Q: The target is a PapB/FocB family fimbrial expression transcriptional regulator from Shewanella: MKTLVQGCESAQQIEILLKLTGISSDNIKNALRAYLVEGFPASRCYARYEVTQQHFSRALINLNHKAELLIQLVKLKEQHSEQMDAKVKAAFDAYMSHPFFKEGKEKS

The starting binder is a nanobody, numbered sequentially along its chain: QVQLVESGGGLVQAGGSLRLSCAASGFTSRILKMAWYRQAPGKEREWVAAINGFDGEPKYADSVKGRFTISRDNAKNTVYLQMNSLKPEDTAVYYCYVFSYEDYWGQGTQVTVSA

This is the structural model for those sequences.
């Protein structure tokens, strides 16, 4: 699954992901930024920053794996928030439909 | 239930223009990334253009920069690829890609540019 798209990523997101990977090489990090944020072709990125194609590819796979895990966590959080919204709506609808509360609402 | 429907492909002479559309429907989660890829016969699928959902900044492969324009219509959940100054090298099947917590691919639309 390709979570990270050439040229499509925000600089801020990439900085967070780089921290999660623990990649220490500035050359590798700059190659990844050039590819994912600026959209340069991969061959230009690893040539310009003097990293091997193999090293670049492994780093990109590592970064993408962290992105996949982070996206899964965000999706779970969104699903939980949607469930809470549905529960709140159901409780509100039940509350407003109860004869006692309908009468109380109108009295005020 | 999720569908990506590409349209707008066809046969055009070199120097001509085409506009591809990708209508996205059935998504219940936020669409985070939209892109176009293409695949010529005997070649690997290659990235063409993308839009990030965070900043909306369009990005292009060097081979199409200045000739192609990606855009989106959020009200219609549709992404477009305006292709100008087409060359025979642009001949390929063009695929819409959408990321919404999972990868989604269209079935592709053929673009053929004759000399």
């Amino acid at each position: 699954m390709k979570t990270l798209v050439q040229g499509c990523e925000s600089a801020q997101q990439i900085e967070i992901l780089l921290k999660l990977t623990g990649i220490s090489s500035d050359n590798i990090k700059n190659a990844l930024r050039a590819y994912l944020v600026e959209g340069f072709p991969a061959s230009r990125c690893y040539a310009r920053y003097e990293v091997t194609q193999q090293h670049f590819s492994r780093a990109l796979i590592n970064l993408n794996h962290k992105a996949e895990l982070l996206i899964q966590l965000v999706k779970l959080k969104e699903q939980h928030s949607e469930q809470m919204d549905a529960k709140v709506k159901a409780a509100f609808d039940a509350y407003m439909s109860h004869p006692f509360f309908k009468e109380g609402k109108e009295k005020s | 239930q999720v569908q990506l429907v590409e349209s707008g492909g066809g046969l055009v002479q070199a120097g001509g223009s085409l506009r591809l559309s990708c209508a996205a429907s059935g998504f219940t989660s936020r669409i985070l990334k939209m892109a176009w890829y293409r695949q010529a016969p005997g070649k690997e699928r290659e990235w063409v253009a993308a839009i990030n959902g965070f900043d909306g900044e369009p990005k292009y492969a060097d081979s199409v920069k200045g000739r192609f324009t990606i855009s989106r219509d959020n009200a219609k959940n549709t992404v477009y690829l305006q292709m100008n100054s087409l060359k025979p090298e642009d001949t390929a099947v063009y695929y819409c890609y959408v990321f919404s917590y999972e990868d989604y691919w269209g079935q592709g639309t053929q673009v053929t540019v004759s000399a």

A: All structures and outcomes here are computed from models of the binding interface, not measured.

Q: The binder's Pro58, in CDR2, has no stable contact with the target. Is the Pro58 to Ile variant predicted to outperform the starting design?

A: No, they perform alike in the predictions. Ile58 doesn't engage the target either, which may be why. The starting design remains the reference, the best so far.

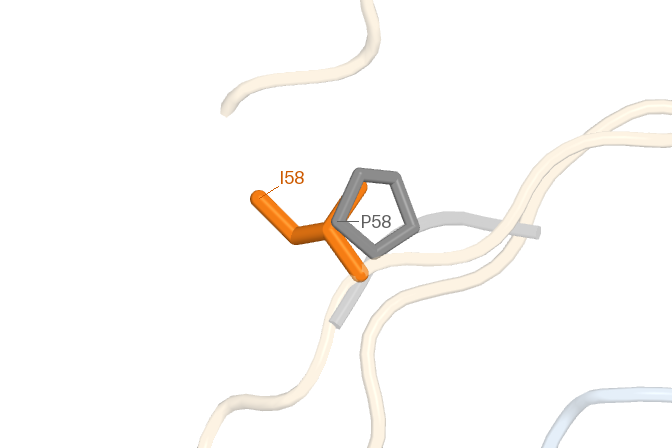
Pro58 to Ile, with the old side chain gray and the new one orange; target residues, otherwise blue, are too distant to appear. Only one of the repeated predictions is pictured each time, with dashes for its possible hydrogen bonds; the description keeps to bonds found in a majority of the models.

Q: Is it bad news to combine Arg30 to Asn, Ala50 to Trp, Asn52 to Glu and Phe54 to Tyr? In CDR1, Arg30 grazes target Glu78. In CDR2, Ala50 and Asn52 rest against target Cys8, Asn52 also hydrogen-bonds to its backbone, and Phe54 has no regular partner.

A: Yes, predicted binding suffers, and the binder can't be placed reliably. Tryptophan may crowd the target's Cys8 loop, but no single replacement can be blamed.

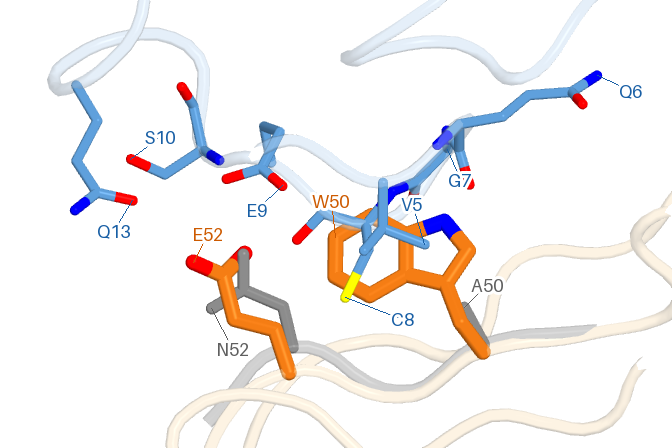
Ala50 to Trp and Asn52 to Glu, overlaid on the reference beside target Val5 through Ser10 and Gln13.

Q: If we introduce Asp55 to Asn and Lys59 to Ser in CDR2, with Tyr101 to Phe and Asp103 to Glu in CDR3, should we expect improvement? Asp55 has no lasting contact. Lys59 touches target Gly7 and hydrogen-bonds to the Val37 backbone. Tyr101 lies against target Ile71, Val74 and Lys75 and hydrogen-bonds to Glu78, while Asp103 bonds to target Lys2's backbone.

A: Yes, a large improvement is expected, and this variant becomes the reference. Asn55 stays unengaged, Ser59 hydrogen-bonds to target Gly7's backbone, and Phe101 retains target Ile71 and Lys75. Glu103 keeps the backbone bond and reaches target Met1.

Elsewhere, binder Tyr37 and Tyr97 settle against target Lys2, and binder Arg30 forms a salt bridge with target Glu78. Removing the tyrosine hydroxyl may free Glu78 for that pairing, though the credit belongs to the four replacements as a group.

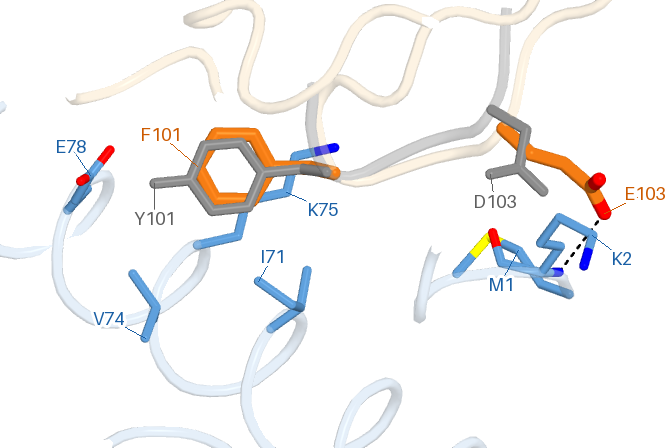
Tyr101 to Phe and Asp103 to Glu, with target Met1, Lys2, Ile71, Val74, Lys75 and Glu78.

Q: Binder Arg30 now pairs with target Glu78. Should I worry about Arg30 to Pro?

A: Yes, binding is predicted to worsen sharply, with no dependable model of the complex. Proline cannot form the salt bridge, and its rigid ring may also distort CDR1.

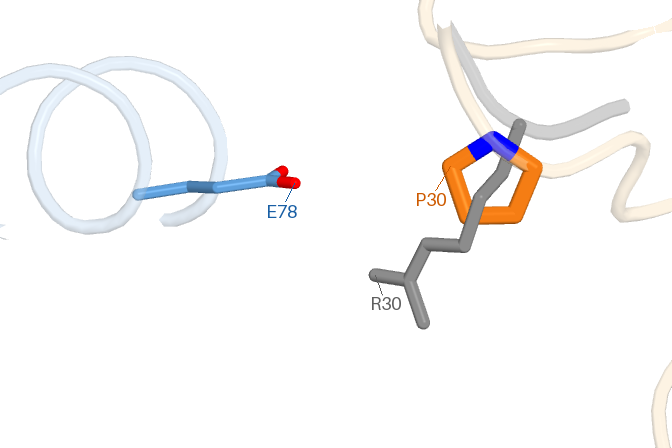
Arg30 to Pro, beside target Glu78.

Q: In CDR3, Tyr97 touches target Lys2 and Val5 and hydrogen-bonds to the Lys2 backbone, while Phe99 meets target Met1, Thr3 and Ile71. Does Tyr97 to Gln with Phe99 to Glu outperform the reference?

A: No, it is predicted to underperform badly, and its placement is uncertain. Trading two aromatic rings for polar groups probably removes packing and may bury a charge.

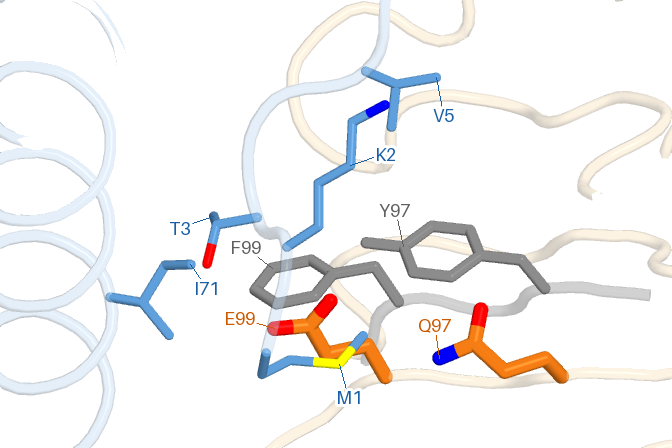
Tyr97 to Gln and Phe99 to Glu, with target Met1, Lys2, Thr3, Val5 and Ile71.

Q: Is Phe99 to Val alone bad news, at that same spot against target Met1, Thr3 and Ile71?

A: Yes, modelled binding suffers greatly, and no convincing arrangement emerges. Valine is hydrophobic too, but probably too short to span the target's N-terminal segment and the helix carrying Ile71.

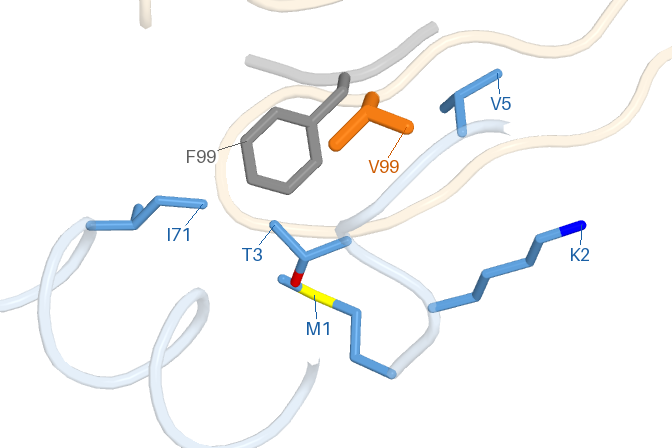
Phe99 to Val, with target Met1, Lys2, Thr3, Val5 and Ile71.

Q: Ala35 in CDR1 brushes target Val5, and binder Phe101 leans on target Ile71 and Lys75. Would Ala35 to Ile with Phe101 to His improve the binder?

A: No, expect a steep decline, with no trustworthy contacts to inspect. Histidine may be too polar for that helix face, or isoleucine too bulky; this variant can't separate the two.

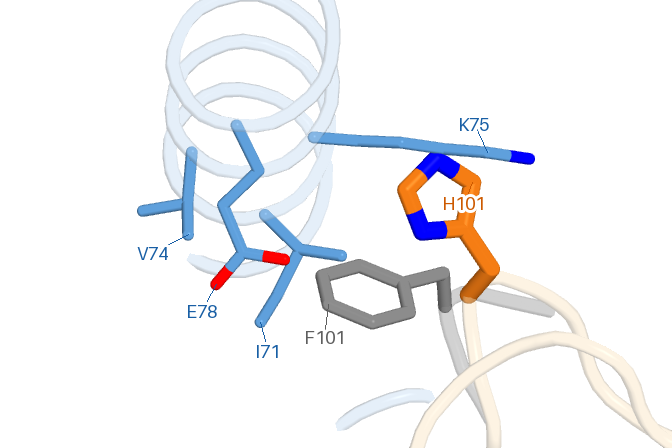
Phe101 to His, overlaid on the reference near target Ile71, Val74, Lys75 and Glu78.

Q: Phe54 in CDR2 makes no consistent target contact. Should I be concerned about Phe54 to Glu?

A: No, it is predicted to enhance binding, and this becomes the reference. Glu54 only skims target Gln13. A polar side chain may suit this edge of the interface, but so faint a contact hardly explains the gain.

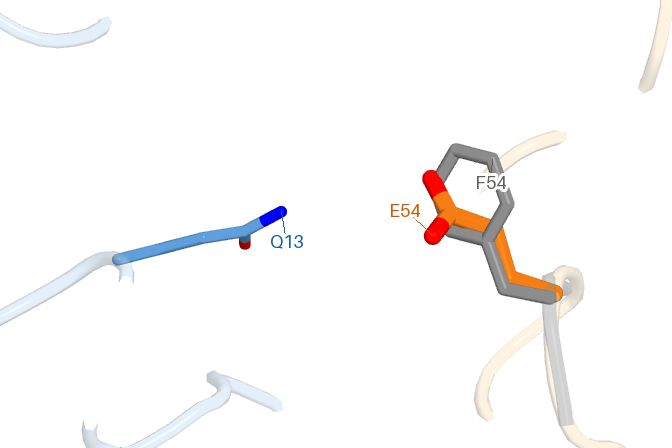
Phe54 to Glu, beside target Gln13.

Q: Does Tyr97 to Phe with Phe99 to Ala beat that reference? The tyrosine holds target Lys2 and Val5, and the phenylalanine target Met1, Thr3 and Ile71.

A: No, predicted binding falls far short, and the binder's position is unresolved. Position 97 loses its hydroxyl and position 99 its whole ring. Given the valine result, the missing ring could be enough, so the hydroxyl's importance stays unclear.

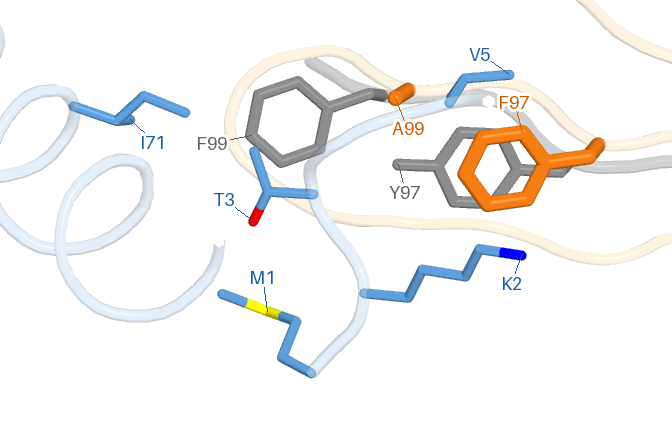
Tyr97 to Phe and Phe99 to Ala, with target Met1, Lys2, Thr3, Val5 and Ile71.

Q: Does it hurt to combine Leu32 to Thr, Phe99 to Trp, Phe101 to Leu and Glu102 to Met? Leu32 in CDR1 and both phenylalanines converge on target Ile71, the rings also reaching Met1, Thr3 and Lys75. Glu102 in CDR3 touches target Met1.

A: Yes, computed binding suffers heavily, leaving no reliable complex. Reshaping three side chains around target Ile71 plausibly spoils their fit, though the individual effects are unknown.

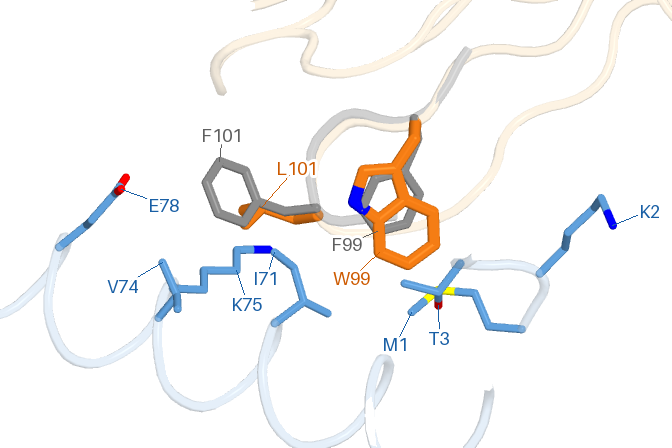
Phe99 to Trp and Phe101 to Leu, overlaid on the reference near target Met1 through Thr3, Ile71, Val74, Lys75 and Glu78.

Q: If we introduce only Glu102 to Ala, where the binder touches target Met1, should we expect a gain?

A: No, expect a large decline, with the binder's orientation in doubt. Alanine probably can't reach Met1, and it removes a negative charge that may attract the target's nearby Lys75.

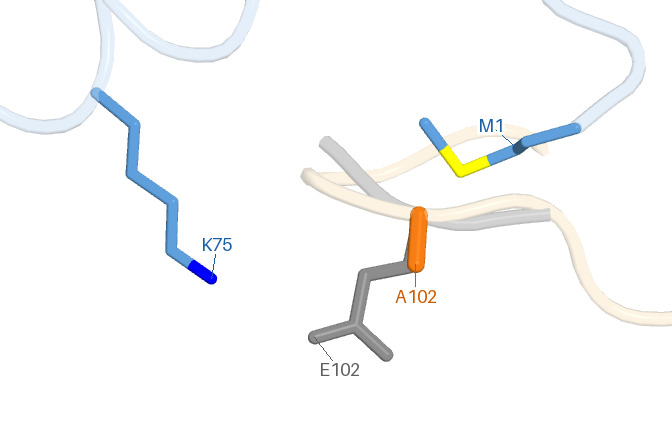
Glu102 to Ala, overlaid on the reference with target Met1 and Lys75.

Q: Should I fear Phe101 to Leu on its own? That ring sits against target Ile71 and Lys75.

A: Yes, binding is predicted to worsen greatly, and the model can't settle on a placement. Hydrophobicity alone seems insufficient: a broad ring like phenylalanine or the original tyrosine may cover this helix face better.

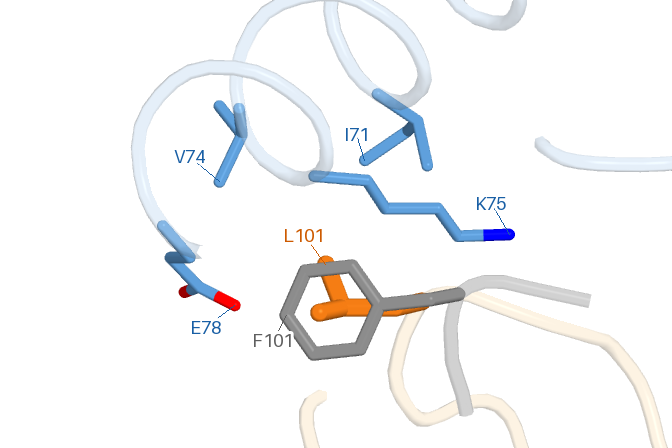
Phe101 to Leu, with target Ile71, Val74, Lys75 and Glu78.

Q: Binder Tyr97 lies along target Lys2 and Val5, bonded to the Lys2 backbone. Does the Tyr97 to Asp variant outperform the reference?

A: No, it underperforms by a wide margin in the predictions, without a credible bound structure. Aspartate is probably too short for that bond and poorly suited to the nonpolar Val5.

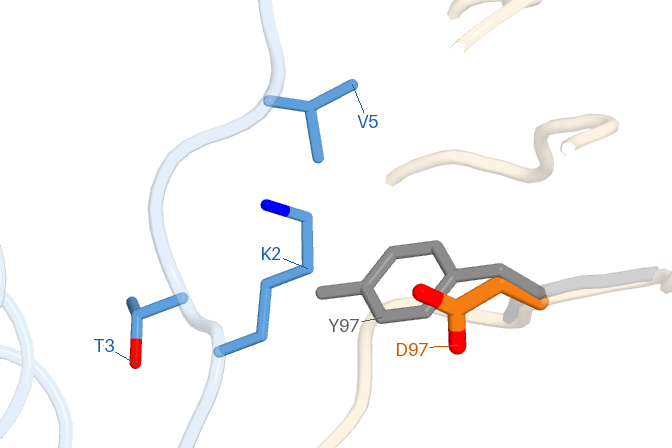
Tyr97 to Asp, overlaid on the reference with target Lys2, Thr3 and Val5.

Q: Ile51 in CDR2 only grazes target Cys8. Is Ile51 to Thr bad news?

A: Yes, predicted binding suffers. Thr51 grazes Cys8 too, so the contacts don't explain it. The larger, nonpolar isoleucine may support CDR2 from within.

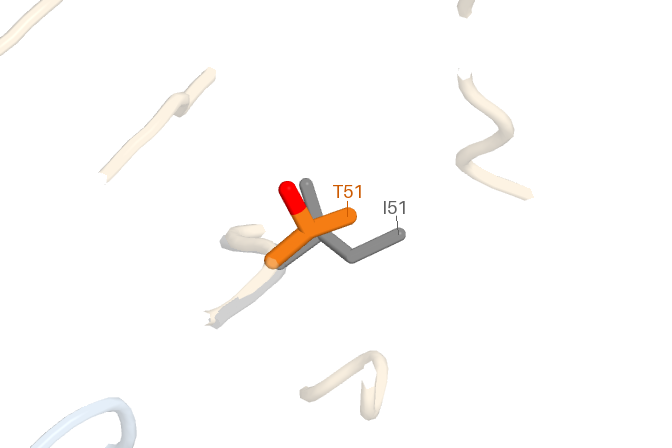
Ile51 to Thr, with no target residue near enough to draw.

Q: Neither Gly53 nor Pro58 in CDR2 holds on to the target. With Gly53 to Val and Pro58 to Ile, should we expect the binder to improve?

A: Yes, improvement is expected, and both replacements join the reference. Neither gains a stable contact, so the cause may be indirect, perhaps loop shape. Pro58 to Ile is neutral in the starting design, which hints at Val53 or the combination without settling it.

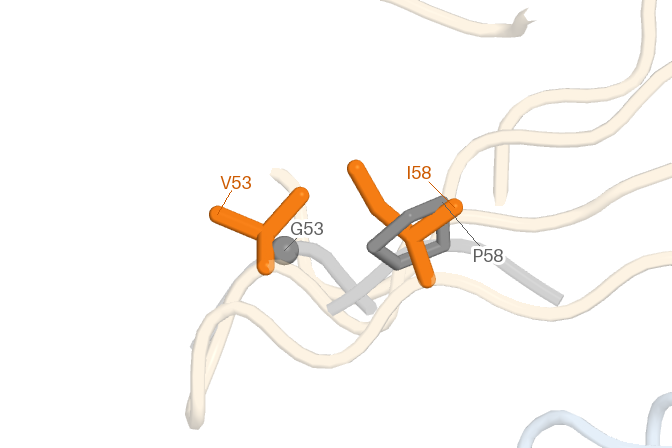
Gly53 to Val and Pro58 to Ile, with no target residue close enough to show.

Q: Should I worry about Ala35 to Val with Tyr97 to Arg? The alanine lightly touches target Val5, while the tyrosine contacts target Val5 and Lys2, backbone bond included.

A: Yes, predicted binding is far worse, and the new contacts can't be trusted. Arginine may be unwelcome beside the positive Lys2, and valine may add crowding, but neither effect is isolated.

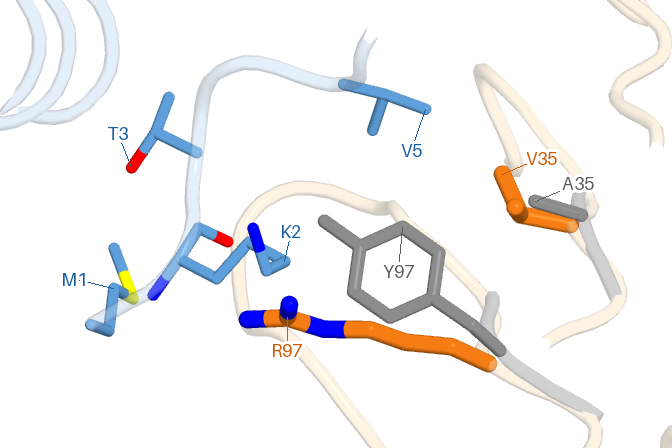
Ala35 to Val and Tyr97 to Arg, overlaid on the reference with target Met1, Lys2, Thr3 and Val5.

Q: Does a variant with Lys33 to Arg, Ser59 to Glu, Phe99 to Leu and Glu102 to Phe outperform the reference? Lys33 in CDR1 forms a salt bridge with target Glu9, bonds to the Thr3 backbone and touches Val5 and Cys8. Ser59 bonds to target Gly7's backbone, and Phe99 meets target Thr3 and Ile71. Glu102 touches target Met1 and now forms a salt bridge with Lys75.

A: No, it is predicted to underperform severely, with no well-defined complex. Phe102 can't keep its salt bridge, Leu99 lacks a ring, and the longer Arg33 and Glu59 may misalign backbone bonds. Any of these could contribute.

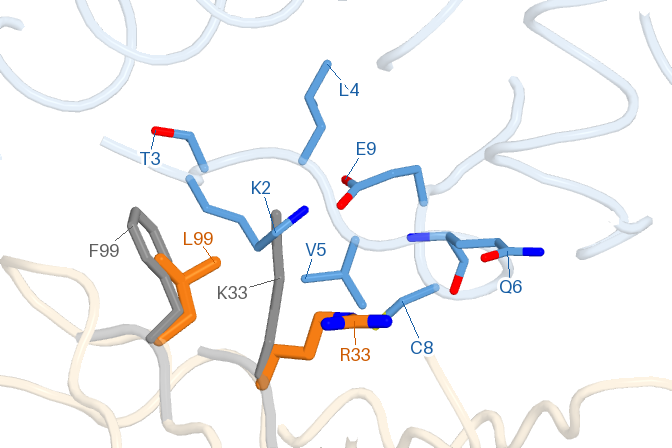
Lys33 to Arg and Phe99 to Leu, overlaid on the reference with target Lys2 through Gln6, Cys8 and Glu9.

Q: Which design is best overall?

A: The one carrying Gly53 to Val, Phe54 to Glu, Asp55 to Asn, Pro58 to Ile, Lys59 to Ser, Tyr101 to Phe and Asp103 to Glu. Its interface is confidently modelled, and it is predicted to bind far better than the start: QVQLVESGGGLVQAGGSLRLSCAASGFTSRILKMAWYRQAPGKEREWVAAINVENGEISYADSVKGRFTISRDNAKNTVYLQMNSLKPEDTAVYYCYVFSFEEYWGQGTQVTVSA

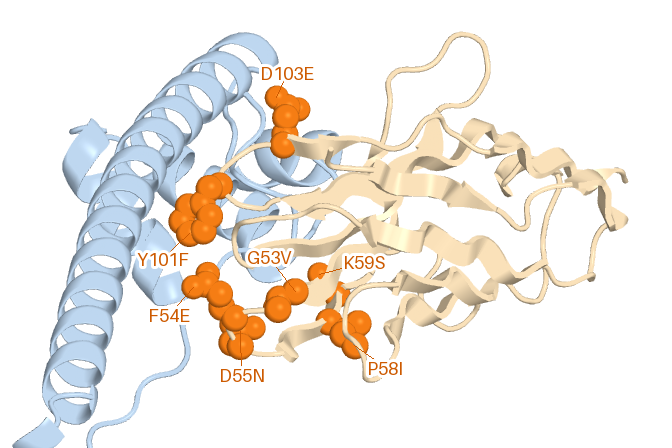
The final complex, with the target pale blue, the binder pale orange and side chains that differ from the start as orange spheres.

Q: What does this target want from a binder?

A: The predictions favor hydrogen bonds along the backbone of the target's N-terminal loop: binder Tyr97 and Glu103 to Lys2, Lys33 to Thr3, framework Trp47 to Gln6, Ser59 to Gly7, and Asn52 to Cys8. They also favor a hydrophobic cluster around target Ile71, made of binder Leu32 and phenylalanine rings at 99 and 101. Salt bridges complete the interface, joining binder Arg30, Lys33, Asp62 and Glu102 to target Glu78, Glu9, Arg44 and Lys75, respectively.

They disfavor smaller aliphatic side chains at binder positions 99 and 101, aspartate at 97, proline at 30, alanine at 102 and threonine at 51. Extra bulk at 35 or 50 is suspect, though seen only alongside other replacements. The most room for change appears in CDR2, at 53, 54, 55 and 58, where the binder makes little direct contact.